Changes to a minibinder against a bacterial YhcH/YjgK/YiaL family protein

The target is a bacterial protein of the YhcH/YjgK/YiaL family.

Target sequence: MIIDRTENLMKYQSMLPNLKAGLAALNALTDKKAGRYEFEGGFFMIQQGSTSPVDSGDYEAHRKYIDVQIILSGSEIVVWEDISRLTQSVPYSEEKEREMFKGPVAHTFRIEEGMSWVAFPQDAHKACKHLESQNDYLKVVMKLPVM

Starting minibinder sequence: QPSKKAQKLEKALIEGKVDEAKKYWALDIKDIYDDASGPMENIYNNLRNEVVDTIDDLAKEGKSVLRGEAAEKAKEELLKVLDEFFEKKRKEEQ

Folding the sequences together gives this model.
Amino acid sequence: MIIDRTENLMKYQSMLPNLKAGLAALNALTDKKAGRYEFEGGFFMIQQGSTSPVDSGDYEAHRKYIDVQIILSGSEIVVWEDISRLTQSVPYSEEKEREMFKGPVAHTFRIEEGMSWVAFPQDAHKACKHLESQNDYLKVVMKLPVM
Amino acid sequence: QPSKKAQKLEKALIEGKVDEAKKYWALDIKDIYDDASGPMENIYNNLRNEVVDTIDDLAKEGKSVLRGEAAEKAKEELLKVLDEFFEKKRKEEQ
């Protein structure tokens, strides 16, 4: 799992197929409205919402896509664990492109505006979380192909 | 650039072709639902605001024949498509 400032994402481009094209497509938007956007070699969603408690919901992981998540405003807590330390709760679904896991909350990271995080297939995560109080966020969820 | 389905939805709304707009909207809803992560209700609220804002912005900018009562009726029809999709998904998740 990678956590860094958004301006540093290109330092990881050798591990992130088509990242440059995705960032260029994002930066070309004059208005970053919620929705689904396509670019050569991937896609991203812009999502707006309110956080939920870190102990709610299951972990998720992806098999065919790498998540590059970029906080545009507000913040979130991401709960992370390696899938090898969790118990699968929902088998992999081709339709949703995800599998689900249960396990305790052990690792939490606060992602703020101007920060990004990257989840590879082994990186189980619970996104859009808070520790004590709910807050709002606007973020990008970019999907890049696993090599 | 927005997905091709989102582009076709906007074009149909500009031209006042509400039945055609409902077709592309249903496809766009499914694509976004399938690709999105996070709580289902956040996905629903984003889609709801997107379609309402699109119709209102097009009317305000004078780009669409859907204005006033016609715009409100178009919103009602597109929101019904959205509500029916998510009602079904909530039942599947139970």

All structures are modeled, and every effect on binding is a prediction drawn from them rather than a measurement.

Trial 1. Here S to R at binder position 3 is examined. Predicted binding is greatly diminished. S3, in the opening loop, pairs its backbone with target R36 and rests against target E38. The variant has no reliable placement, so one can only infer that a large side chain disrupts this pairing. The starting design stays.

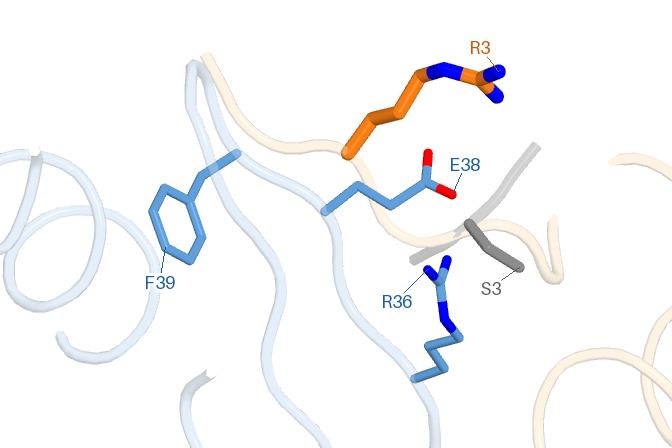
S3R, laid onto the earlier pose near target R36, E38 and F39, with the old side chain gray, the new one orange and target residues blue. Each close-up shows one of several predicted models, with close polar atoms joined by dashes; the text counts only contacts that most of the models share.

Trial 2. Three binder changes are evaluated together: S to Y at position 37, N to Q at 46 and D to N at 57. This binder is predicted to bind more weakly than the best design so far. Originally, the S37 backbone hydrogen-bonds to target Q47, N46 to the target Q48 backbone, and D57 forms a salt bridge with target K33. The new pose is uncertain and no single change can be blamed. All are dropped.

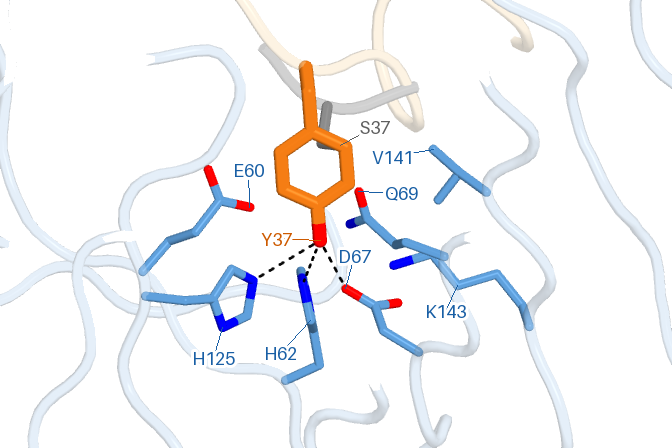
S37Y, with target E60, H62, D67, Q69, H125, V141 and K143.

Trial 3. Carrying I to L at position 32, the binder is expected to attach less firmly. I32, in helix 2, lies against target R36, while the variant finds no dependable pose. Leucine is the same size but branches differently, which suggests that shape matters here. I32 stays.

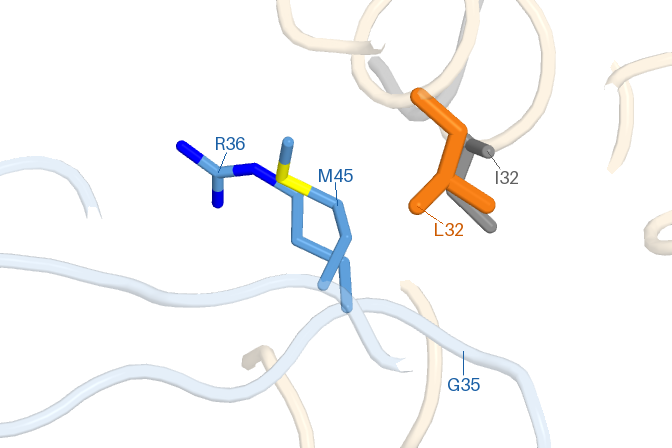
I32L, with target G35, R36 and M45.

Trial 4. Relative to the best design so far, D to F at position 35 is predicted to bind far better. D35, in helix 2, forms a salt bridge with target R36 but also sits against nonpolar F43 and M45. Phenylalanine gives up the bridge, keeps F43 and M45, and reaches target Y65, E97 and K143. A ring probably suits this patch better than a carboxylate, which is costly to shield from water. Binder S3 and D31 also gain packing on target R36. F35 is carried forward.

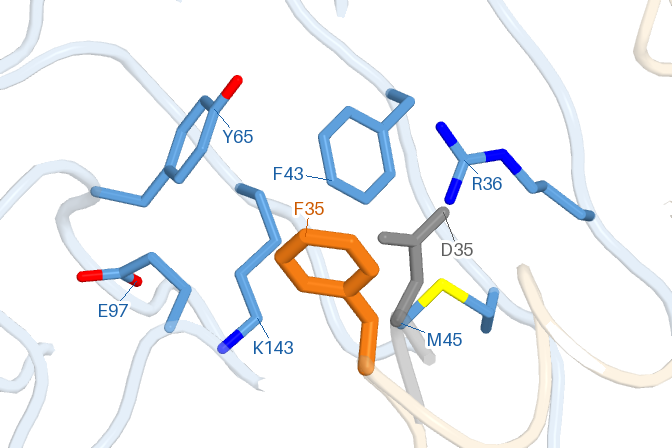
D35F, with target R36, F43, M45, Y65, E97 and K143.

Trial 5. If we introduce N to T at position 42, the model shows much looser binding. N42, in helix 3, hydrogen-bonds to target Y137 and the S50 backbone. Threonine keeps only the packing on target G49, probably because it is too short to replace the amide. N42 stays.

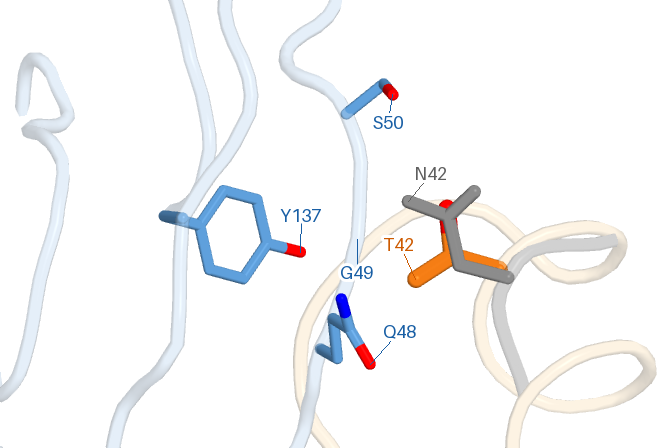
N42T, with target Q48, G49, S50 and Y137.

Trial 6. Here S to H at position 3 is examined. Computed binding is diminished. The backbone pairing slips: H3 takes over target E38 from binder Q1, and binder K5 takes the place of S3 opposite target R36. As with arginine, the larger side chain seems to fit the original alignment poorly. S3 stays.

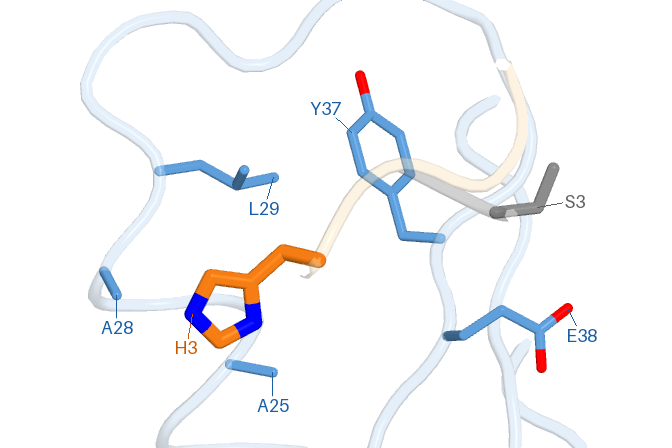
S3H, with the old binder laid onto the new pose, near target A25, A28, L29, Y37 and E38.

Trial 7. A to S at position 36 is evaluated. This binder is predicted to bind much more weakly than the best design so far. Binder A36, in the loop after helix 2, only grazes the target. Serine hydrogen-bonds to target Q47, but neighboring S37 loses its bonds to target Q47 and K139, and F35 loses target K143. The new bond apparently comes at the expense of the loop's fit. A36 stays.

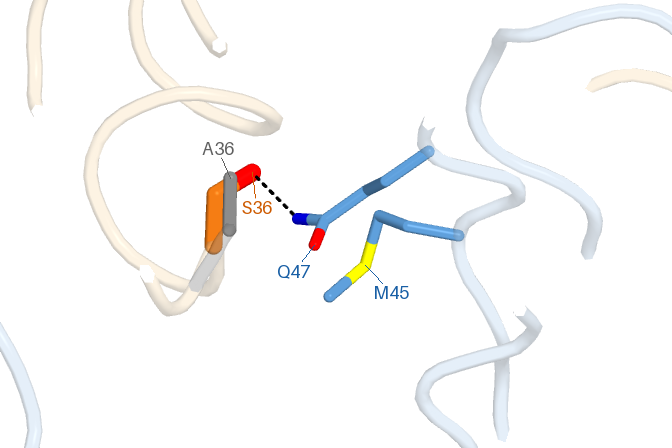
A36S, with target M45 and Q47.

Trial 8. Carrying Q to V at position 1, K to F at 4 and F to A at 35, the binder is expected to attach far less firmly. Q1 and K4 hydrogen-bond through their backbones to target E38, and F35 covers the patch around target F43. No trustworthy pose emerges. Losing the ring is a plausible cause given trial 4, but the effects cannot be separated. None is kept.

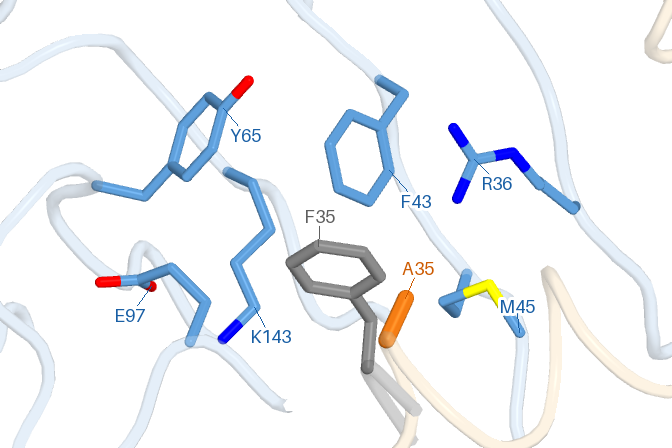
F35A, with target R36, F43, M45, Y65, E97 and K143.

Trial 9. Relative to the best design so far, S to K at position 37 is predicted to bind better. This loop residue keeps its backbone bond to target Q47 and loses a hydrogen bond to K139. Lysine reaches further, forming salt bridges with target E60 and D67 and hydrogen bonds with H62 and H125. A long, positive side chain appears to suit this acidic pocket despite the like charge of target K143 nearby. Contact with target M45 passes from binder F35 to I32. K37 is carried forward.

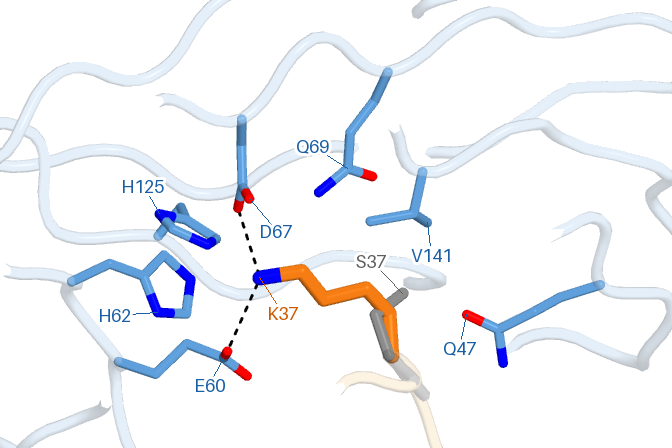
S37K, with target Q47, E60, H62, D67, Q69, H125 and V141.

Trial 10. If we introduce I to V at position 32, the prediction is much looser binding. I32 lies against target R36 and M45, which the shorter valine scarcely reaches. Binder F35 regains M45, apparently without compensating. Together with the leucine result, this suggests that both reach and shape count. I32 stays.

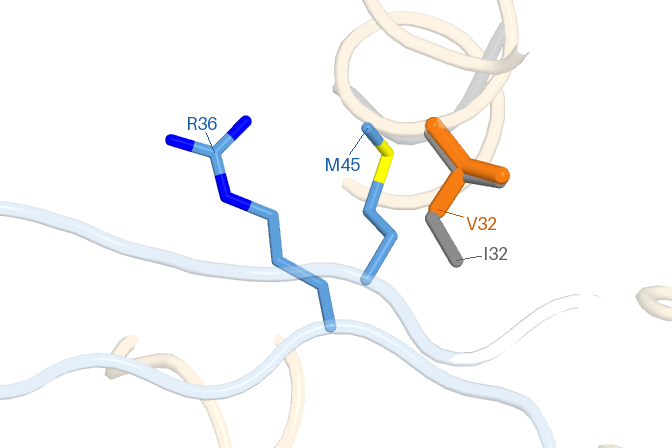
I32V, with target R36 and M45.

Trial 11. Here L to Y at position 58 is examined. Modeled binding is greatly diminished. Neither residue, in helix 3, makes a lasting contact with the target. Binder K37 loses its packing on target E60, but the contacts do not explain so large a drop; the bulkier ring may disturb the binder's own fold. L58 stays.

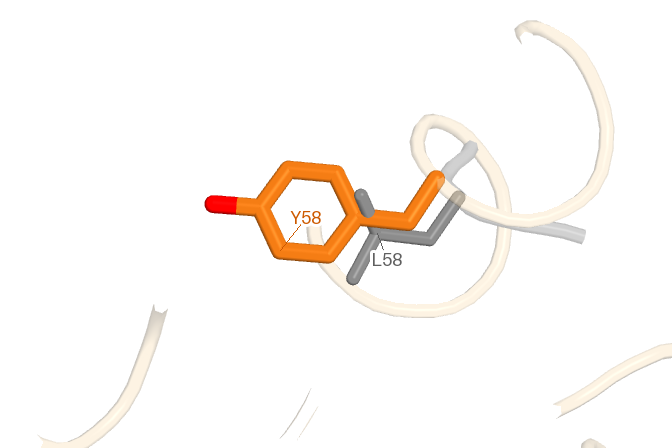
L58Y, with no target residue close enough to be drawn.

Trial 12. Three changes are evaluated together: P to R at position 2, D to Y at 28 and D to N at 34. This binder is predicted to bind more strongly than the best design so far. R2 lies against target Y37, which proline only brushed. In helix 2, Y28 packs against target R36 and hydrogen-bonds to its backbone, where aspartate made no stable contact. N34 removes a negative charge beside target E95 and hydrogen-bonds to that residue's backbone. Binder F35 also recovers target M45, and D57 its salt bridge with target K33. Any of the changes could contribute, and all are carried forward.

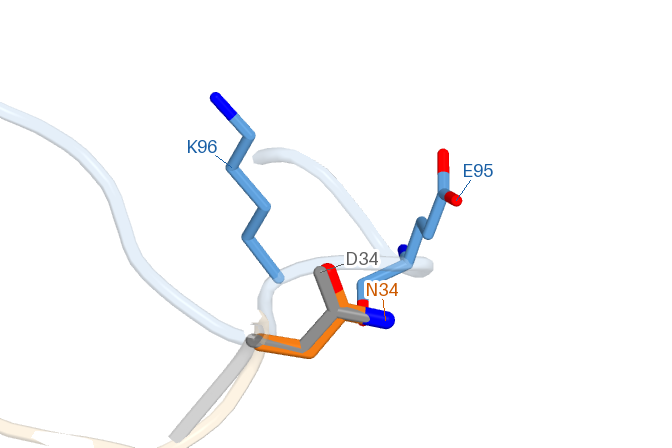
D34N, with target E95 and K96.

Trial 13. Carrying V to I at position 52, the binder is expected to attach far less firmly. V52, in helix 3, has no persistent target contact, and the variant cannot be placed reliably. The contacts offer no explanation, although crowding within the binder is possible. V52 stays.

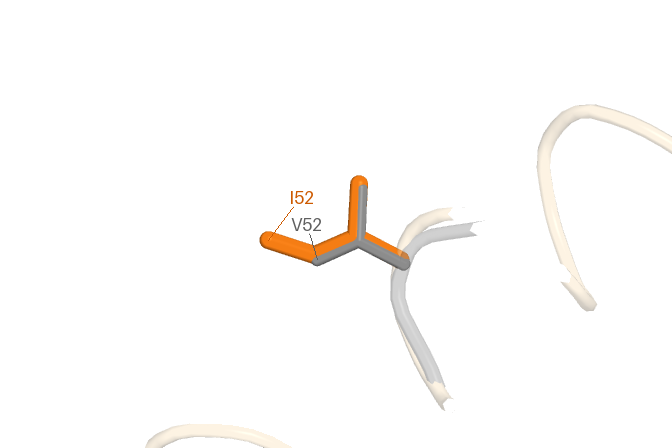
V52I, laid onto the earlier pose, with no target residue close enough to be drawn.

Trial 14. Relative to the best design so far, combining Y to Q at position 28, A to T at 36 and K to Q at 37 is predicted to bind far worse. Q28 loses hold of target R36, while T36 presses against target Q47. Q37 still hydrogen-bonds in the acidic pocket but lacks the salt bridges to target E60 and D67 and the backbone bond to Q47. The lost charge and ring are both plausible causes, though neither is isolated. All are dropped.

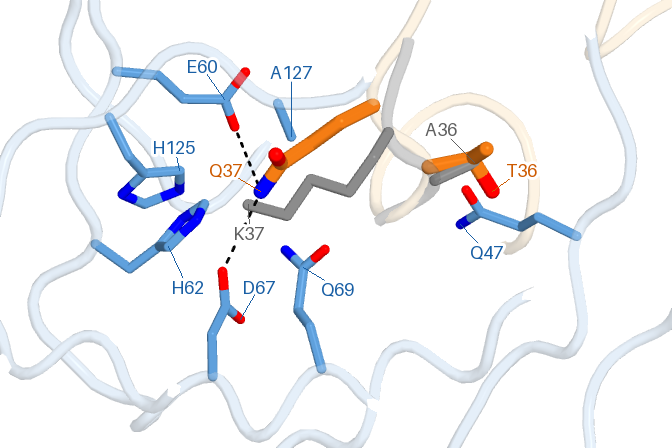
K37Q and A36T, with target Q47, E60, H62, D67, Q69, H125 and A127.

Trial 15. If we introduce D to E at position 57, predicted binding holds about steady. D57, in helix 3, forms a salt bridge with target K33, whereas glutamate makes no lasting contact. The bridge therefore seems to add little. D57 stays.

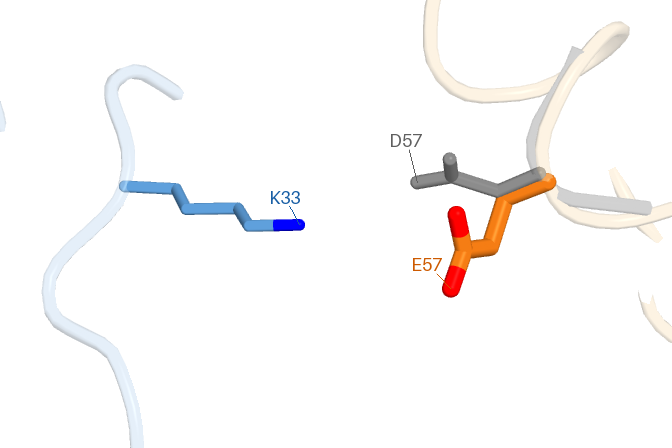
D57E, with target K33.

Trial 16. Here I to M at position 32 is examined. Computed binding is essentially unaffected. Methionine keeps the contacts with target R36 and M45 and adds G35. Its flexible, unbranched chain probably adapts to a space that leucine and valine fit poorly. With no clear gain, I32 stays.

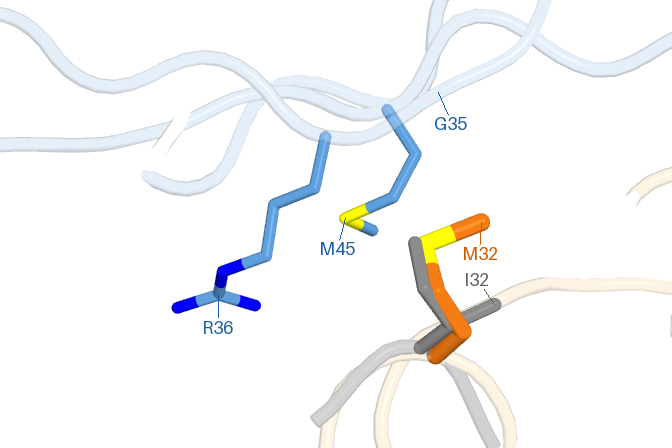
I32M, with target G35, R36 and M45.

Trial 17. D to R at position 31 is evaluated. This binder is predicted to bind much more weakly than the best design so far. D31, in helix 2, rests against target R36. The variant's pose is unresolved, but a bulky positive residue beside that arginine would plausibly bring repulsion and crowding. D31 stays.

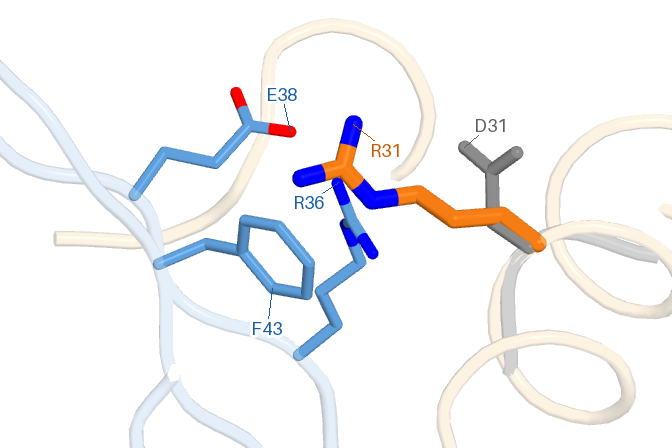
D31R, laid onto the earlier pose, with target R36, E38 and F43.

The best design overall comes from trial 12 and carries P2R, D28Y, D34N, D35F and S37K. It is predicted to bind far better than the starting design, with a confidently modeled interface.

Final sequence: QRSKKAQKLEKALIEGKVDEAKKYWALYIKDIYNFAKGPMENIYNNLRNEVVDTIDDLAKEGKSVLRGEAAEKAKEELLKVLDEFFEKKRKEEQ

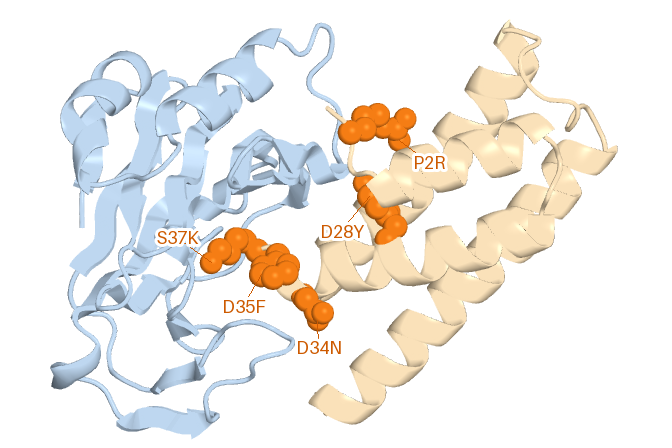
The whole final complex, with the target pale blue, the binder pale orange and the side chains that differ from the start as orange spheres.

Against this target, the predictions favor an aromatic ring at binder position 35, over target F43, M45 and Y65, and a long positive side chain at 37, reaching target E60 and D67. Binder position 32 does best with isoleucine or methionine against target R36 and M45, and 42 with an asparagine that bonds to target S50 and Y137. A small serine at 3 preserves the backbone pairing along target R36 to E38. Binder R2, Y28 and N34 are favored as a group, while the salt bridge from D57 appears dispensable.

The predictions argue against large residues at binder position 3, arginine at 31, leucine or valine at 32, serine at 36 and threonine at 42. They also disfavor enlarging V52 or L58, even though neither makes steady contact with the target.